Designing a minibinder against transcription elongation factor GreA

A phenylalanine on a helix of GreA, a transcription elongation factor from a Thermoleophilia bacterium, marked the site studied here. The starting binder, a three-helix protein of 67 residues, laid several side chains against this ring and reached across to the target's strands and loops. All structures and outcomes below were computed, and none was measured in an assay.

Target sequence: MQNDTLLTPEGLEALRTELEELQSKRPAMAAKIKSARELGDLKENAEYHAAKEEQGFLETRIKVIENQLRTAKVVEVTSSDRVTVGSTVVVREAGGPEETWTVTGTAEADPLENKVSYESPIGSALMDASVGDTVEVQLPRGTMHLELVKID

Starting binder: MSFERKRELIREVVEQLPDFFGPMDESELEAAFLVALMDKSDDESEKILLSLLEKYRKRMARIGKFR

Structure prediction before any mutation:
Amino acid sequence: MQNDTLLTPEGLEALRTELEELQSKRPAMAAKIKSARELGDLKENAEYHAAKEEQGFLETRIKVIENQLRTAKVVEVTSSDRVTVGSTVVVREAGGPEETWTVTGTAEADPLENKVSYESPIGSALMDASVGDTVEVQLPRGTMHLELVKID
Amino acid sequence: MSFERKRELIREVVEQLPDFFGPMDESELEAAFLVALMDKSDDESEKILLSLLEKYRKRMARIGKFR
Repeated sequence: MQNDTLLTPEGLEALRTELEELQSKRPAMAAKIKSARELGDLKENAEYHAAKEEQGFLETRIKVIENQLRTAKVVEVTSSDRVTVGSTVVVREAGGPEETWTVTGTAEADPLENKVSYESPIGSALMDASVGDTVEVQLPRGTMHLELVKID
Repeated sequence: MSFERKRELIREVVEQLPDFFGPMDESELEAAFLVALMDKSDDESEKILLSLLEKYRKRMARIGKFR
């Protein structure tokens, strides 16, 4: 992974916090696997196999965060009349509801929290927009229109 | 819901993401979703995932109307 991972200071701290939280789950996961192992035949022990699979996902997420932190390049969030990396915006989709999005670096992107990468179709269309602008987001299936209602 | 059902729903969500969020590593996303939902009940996880799928479905339908 040779590309820098762009993060805001807030994003950097959030990743560090998540990493600490996930690392703290390692002892409980190890205990769960040990306990499941002691219950029966490992070949037919569904509890053991599920626990091992969960451990795999936990370790995968930890590795991703560790790499993001290793390659992190922190960008300063500057208050602006235009959308930049780190901006939280309120948008209104044509024919749809208002939504709050945060434009982030790619490492910080999180669909569950409406955090979009500045490199994504939505994020890139919002970059440098001003309140009152309507941006066109080019998607494989058509064009989405977003009105920029507010920059927080 | 079963572990397999949760993984199936996560995969369905992950398959929709590139259209809106750009290219992403699917296995890393699956791990991130599963870890994020690890401490939630099965009912809560299903509601979150189905809500996302419904949101994406509605968005795609609206985009089709503007063609």

Each variant was made from the best design so far and compared with it. Mutations always refer to the binder.

1. For the variant with F to I at position 20, binding to the target probably persisted unchanged. In the first helix, F20 had packed against target L139, whereas I20 made a backbone hydrogen bond to target S120. One interaction may have offset the other, and the mutation was not kept.

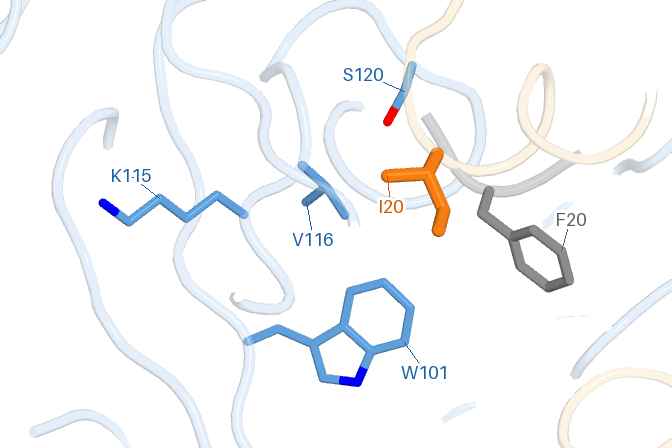
F to I at position 20 near target W101, K115, V116 and S120, with the old binder laid onto the new pose, the old side chain gray, the new one orange and target residues blue. Throughout, dashed lines are the polar contacts of just the one model drawn; the text goes by what most predictions agree on, which may be fewer bonds.

2. Per the model, binding moved upward after R to K at position 7. Like the arginine, this first-helix lysine formed a salt bridge with target E53 and lay against target F57, but it also packed on E53. The slimmer cation may have fitted the glutamate more closely, even though binder E4 now approached the same negative charge. This became the best design so far.

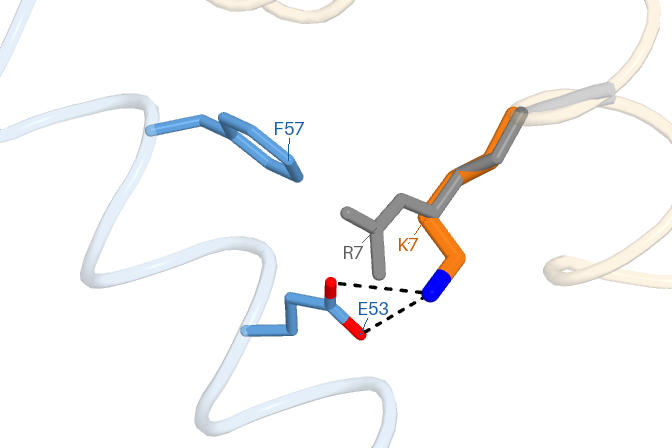
R to K at position 7, with target E53 and F57.

3. After L to I at position 17 and G to E at position 22, predicted binding deteriorated. I17 preserved the leucine's contact with target P111. In the loop after the first helix, G22 had grazed target P121, and E22 only skimmed target S117, E119, S120 and P121. Lost glycine flexibility or an acid near E119 might have been responsible, but the two mutations could not be separated here. Both were discarded.

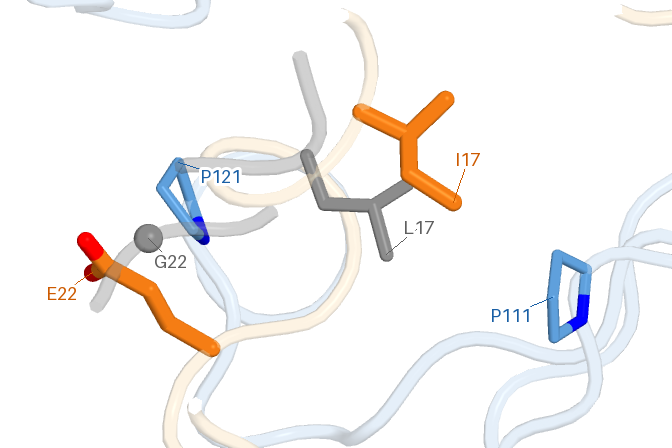
L to I at position 17 and G to E at position 22, with target P111 and P121.

4. With G to Q at position 22 alone, binding probably deteriorated. The glutamine brushed target S117, E119 and S120 without gripping them, and new contacts elsewhere, including a hydrogen bond from binder Q16 to target R141, did not compensate. Because glutamine is neutral, the backbone freedom of glycine offered a better explanation than charge for both results at this position. G22 stayed.

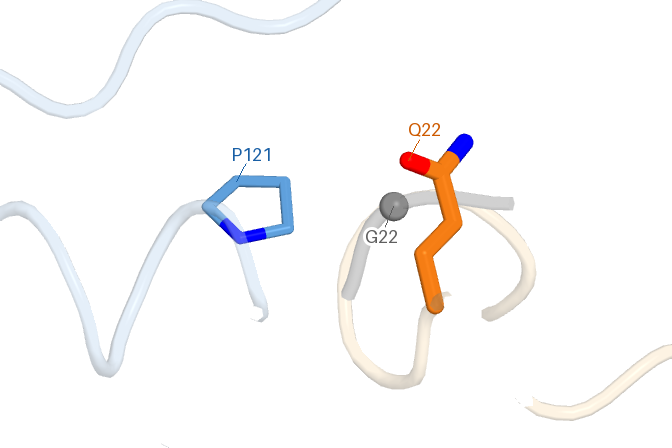
G to Q at position 22, with target P121.

5. The model indicated weaker binding after F to Y at position 3. Near the start of the first helix, the ring still rested on target A50, E53 and E54, and its hydroxyl added a hydrogen bond to E53. Binder K7, however, lost its packing on target F57. That loss may have outweighed the new bond in this setting, and F3 was retained.

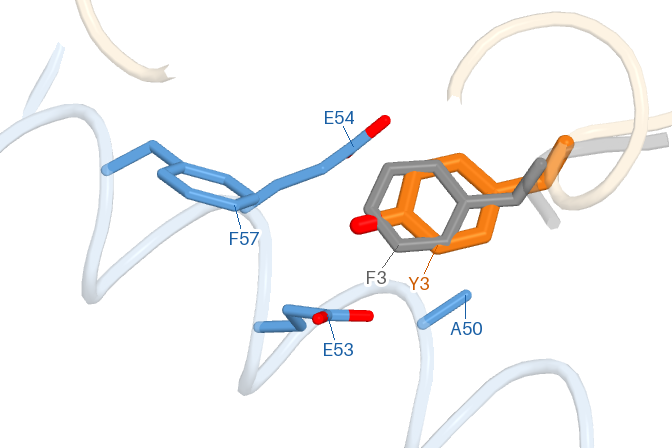
F to Y at position 3, with target A50, E53, E54 and F57.

6. After E to F at position 28, modelled binding of the target deteriorated. In the second helix, E28 had lain against target V64. The phenylalanine covered both V64 and target T60, but binder V35 lost contact with target R61. The bulky ring may have disturbed how the helix was seated, and it was not kept.

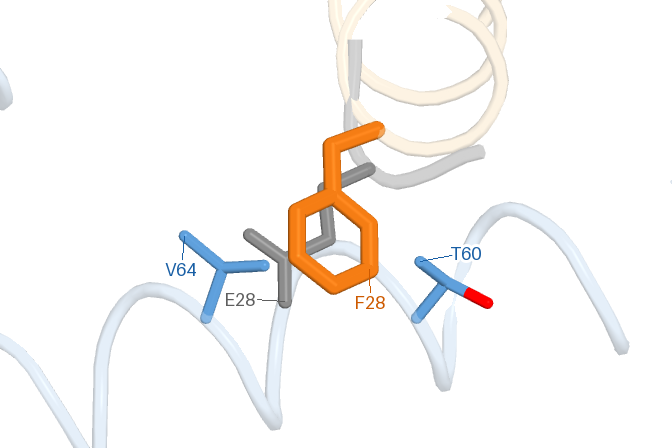
E to F at position 28, with target T60 and V64.

7. For the variant with A to F at position 32, one helical turn further on, binding probably improved. The alanine had touched target R61, whereas the ring reached D110 and P111 in a target loop. Proline offers a good nonpolar surface for an aromatic side chain, so the ring plausibly filled available space. Nearby, binder F20 shifted from target L139 to P111 and V116, and binder D19 lost a salt bridge with target R141. The mutation was carried forward.

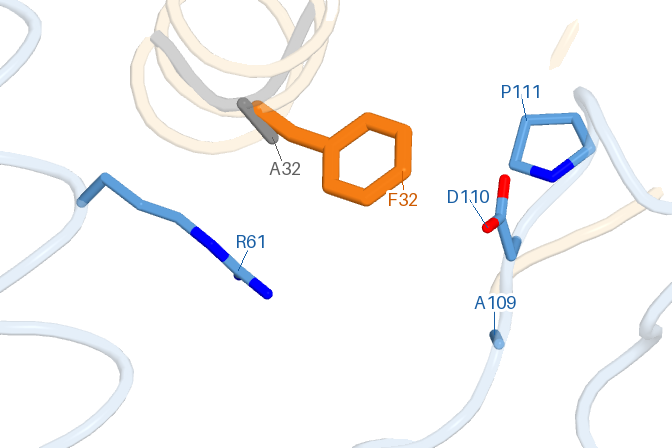
A to F at position 32, with target R61, A109, D110 and P111.

8. Per the model, binding rose after L to F at position 34 together with R to K at position 59. L34 had touched target E54 and F57, while F34 packed on F57 alone, pairing two aromatic rings. In the third helix, K59 preserved the arginine's salt bridges with target E93 and E99 but gave up its packing on target M144. Binder D19 regained its bridge to target R141, and binder F20 returned to target L139. Neither mutation could be credited separately, and both entered the best design so far.

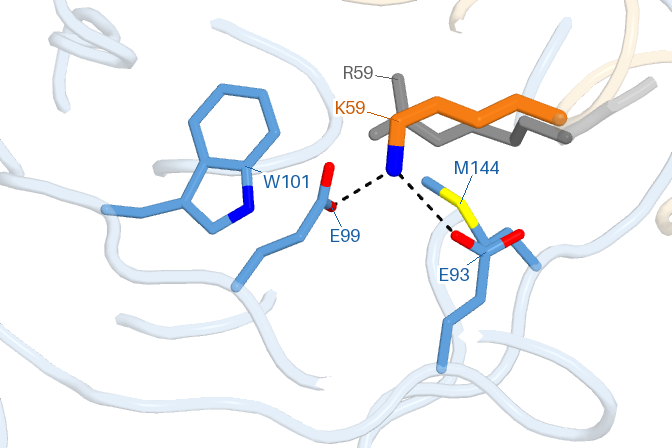
R to K at position 59, with target E93, E99, W101 and M144.

9. After I to V at position 63 and G to E at position 64, predicted binding remained comparable. At this end of the third helix, valine reached target L139 and G142 just as isoleucine had. G64 had made no lasting contact, whereas E64 formed a hydrogen bond with target T143 through the two backbones. Binder M60 meanwhile lost its packing on target R141. The pair was set aside.

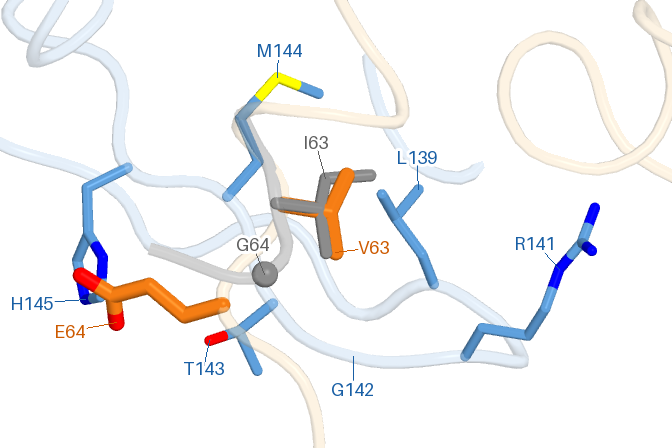
I to V at position 63 and G to E at position 64, with target L139 and R141 through H145.

10. With F to N at position 66, binding probably stayed as it was. The phenylalanine in the binder's tail had rested on target A94, which the smaller, polar asparagine hardly reached. This peripheral packing apparently contributed little. The best design so far was unchanged.

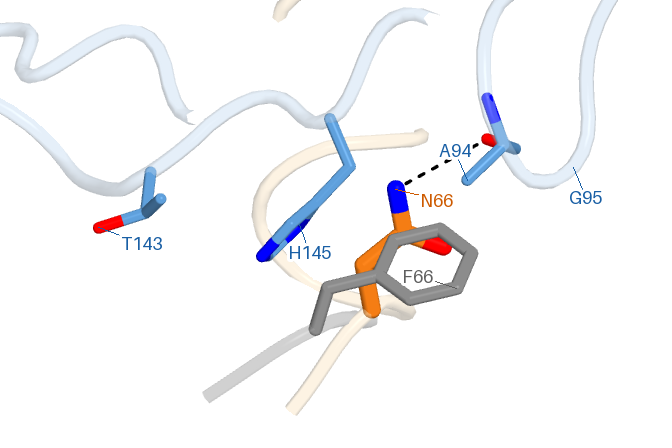
F to N at position 66, with target A94, G95, T143 and H145.

11. When F to Y at position 3 was tried again, now alongside F32, F34 and K59, modelled binding moved neither up nor down. The tyrosine again packed on target A50, E53 and E54 and hydrogen-bonded to E53. This time binder K7 lost no contact, and binder E4 drew away from E53. The cost of the hydroxyl seemed to depend on its surroundings, but it brought no gain in either setting and was not adopted.

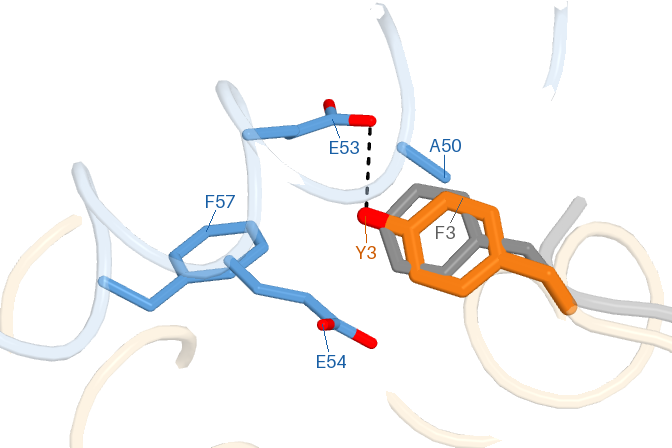
F to Y at position 3, with target A50, E53, E54 and F57.

12. After V to A at position 35 and I to V at position 63, binding was predicted to remain comparable. In the second helix, alanine still touched target L22 and R61, as valine had. V63 met target G142 and T143, where isoleucine had met L139 and G142. Both positions appeared to tolerate a smaller nonpolar side chain, though neither mutation was kept.

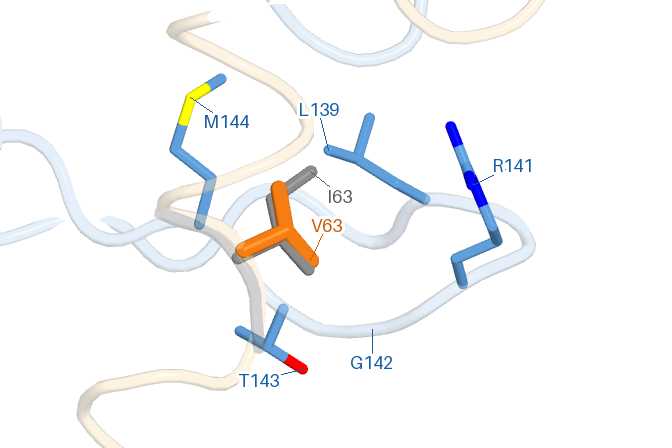
I to V at position 63, with target L139 and R141 through M144.

13. For the variant with L to P at position 52, binding probably deteriorated. The leucine had only grazed target P111 and L112, and the proline made no lasting contact. Proline lacks the amide hydrogen that a helix needs, so it likely distorted the third helix. Consistent with this, binder K55 lost its hydrogen bond to target N114, and the bridge from binder D19 to target R141 also disappeared. L52 stayed.

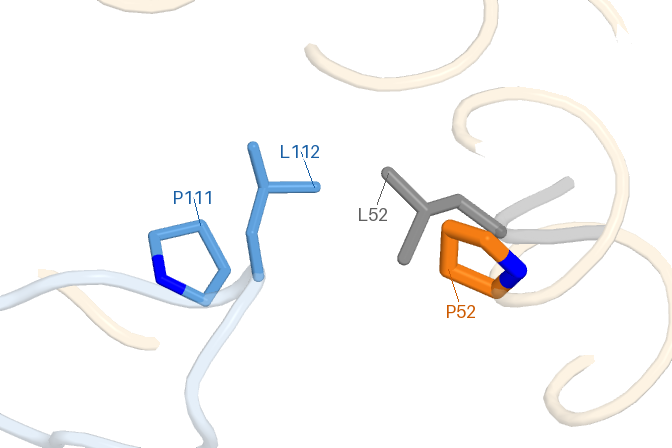
L to P at position 52, with target P111 and L112.

14. Per the model, binding held level after F to W at position 21 and F to I at position 33. The larger indole kept the first-helix contacts with target W101, P111 and V116 and extended to A109, D110, N114 and K115. In the second helix, I33 lost the phenylalanine's hold on target P111 and L112, and binder F32 also left L112. Gains and losses may have cancelled, and the pair was dropped.

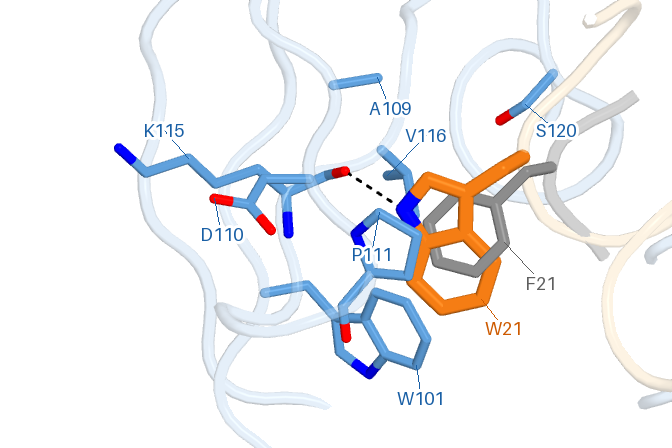
F to W at position 21, with target W101, A109, D110, P111, K115, V116 and S120.

15. After D to G at position 39 and I to V at position 63, computed binding remained comparable. The glycine, in the loop after the second helix, removed a salt bridge with target K25, and binder M38 lost its packing there too. V63 still met target L139 and G142, while binder K55 gained a bridge to target E99. The K25 bridge thus seemed dispensable, or at least replaceable. Neither mutation was carried forward.

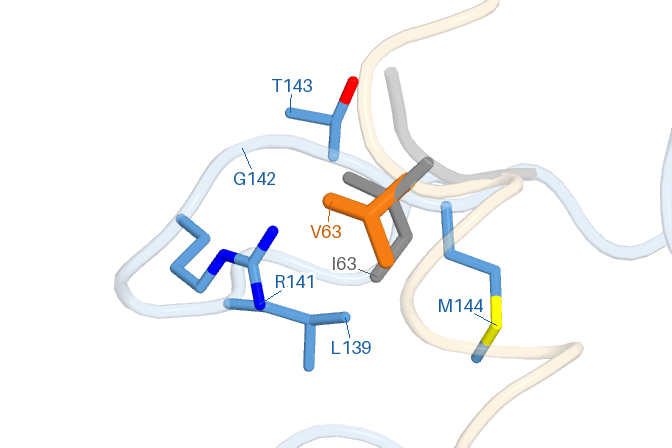
I to V at position 63, with target L139 and R141 through M144.

16. With K to R at position 55, binding probably persisted unchanged. In the third helix, arginine maintained the lysine's hydrogen bond to target N114 and added a salt bridge with target E99, while binder F32 lost contact with target L112. Since binder K59 already paired with E99, a second cation may have had little to offer. K55 was retained.

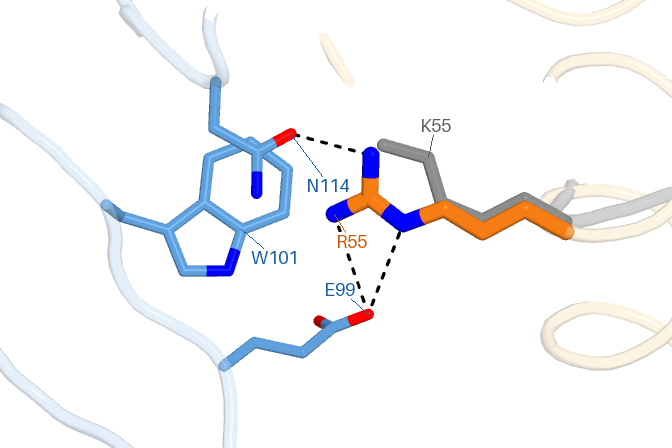
K to R at position 55, with target E99, W101 and N114.

17. Modelled binding fell sharply after A to F at position 31 and R to Y at position 62. A31 had fitted against target F57 and T60, and the much larger ring also pressed on R61. R62 had packed on target E93, G95 and G96 and formed a salt bridge with E93. The tyrosine still touched E93 and G95 but replaced the bridge with a hydrogen bond to the G95 backbone. Binder L17 and D19 also lost their contacts with target P111 and R141, respectively. Crowding, the missing charge or both could have been responsible, and the pair was discarded.

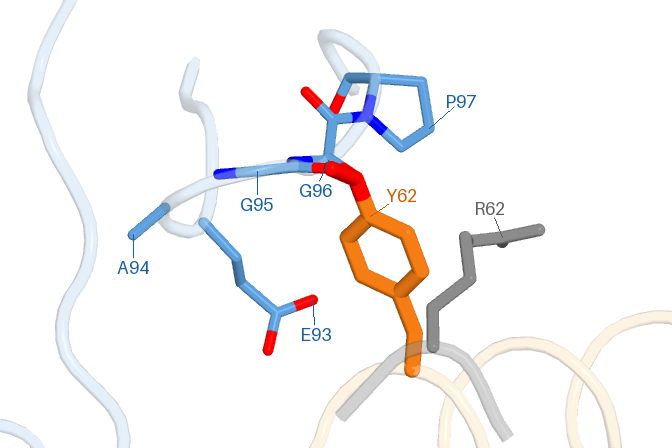
R to Y at position 62, with the old binder laid onto the new pose and target E93 through P97 drawn.

18. After F to W at position 21 and F to I at position 34, predicted binding deteriorated greatly. W21 kept the contacts with target W101, P111 and V116 and added N114. I34 still touched target F57, so the contacts alone did not explain so large a decline. Tryptophan had been tolerated in variant 14, though with a different partner, which cast suspicion on position 34. Isoleucine branches close to the backbone and cannot pair with F57 as a ring can. Neither mutation was kept.

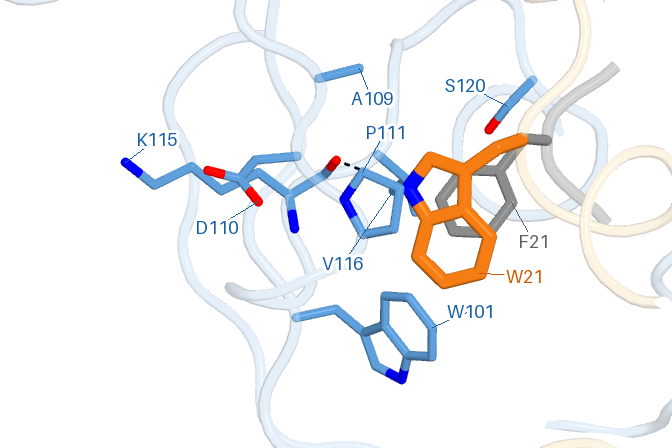
F to W at position 21, with target W101, A109, D110, P111, K115, V116 and S120.

The best design overall was variant 8, which carried R to K at position 7, A to F at position 32, L to F at position 34 and R to K at position 59. It was predicted to bind far better than the starting design, and its interface was modelled with confidence.

Final binder: MSFERKKELIREVVEQLPDFFGPMDESELEAFFFVALMDKSDDESEKILLSLLEKYRKKMARIGKFR

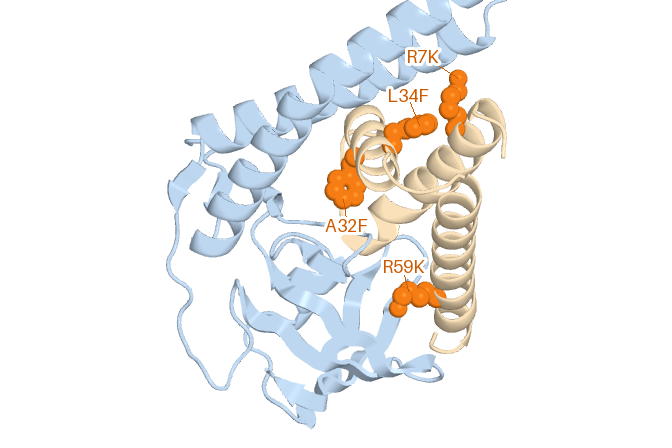
The final complex, with the target pale blue, the binder pale orange and side chains that differ from the start shown as orange spheres.

Against this target, the predictions favored a nonpolar core spanning two surfaces. On the helix bearing target F57, the best design placed a small residue at binder position 31 and phenylalanine at 34, although neither was tested alone. Around target P111, it placed rings at binder positions 21, 32 and 33, with the clearest evidence for phenylalanine at 32. Positive charges flanked this core: lysine at binder position 7 was favored against target E53, and binder K59 and R62 met the acidic patch of target E93 and E99. Smaller side chains were tolerated at binder positions 35, 39, 63 and 66.

The predictions argued against replacing glycine at binder position 22, adding a bulky ring at 28 or putting proline into the third helix at 52, and tyrosine at 3 offered no advantage. The pairings most strongly disfavored were F31 with Y62 and W21 with I34. Extra contacts often brought no predicted gain, especially when they came at the expense of existing ones.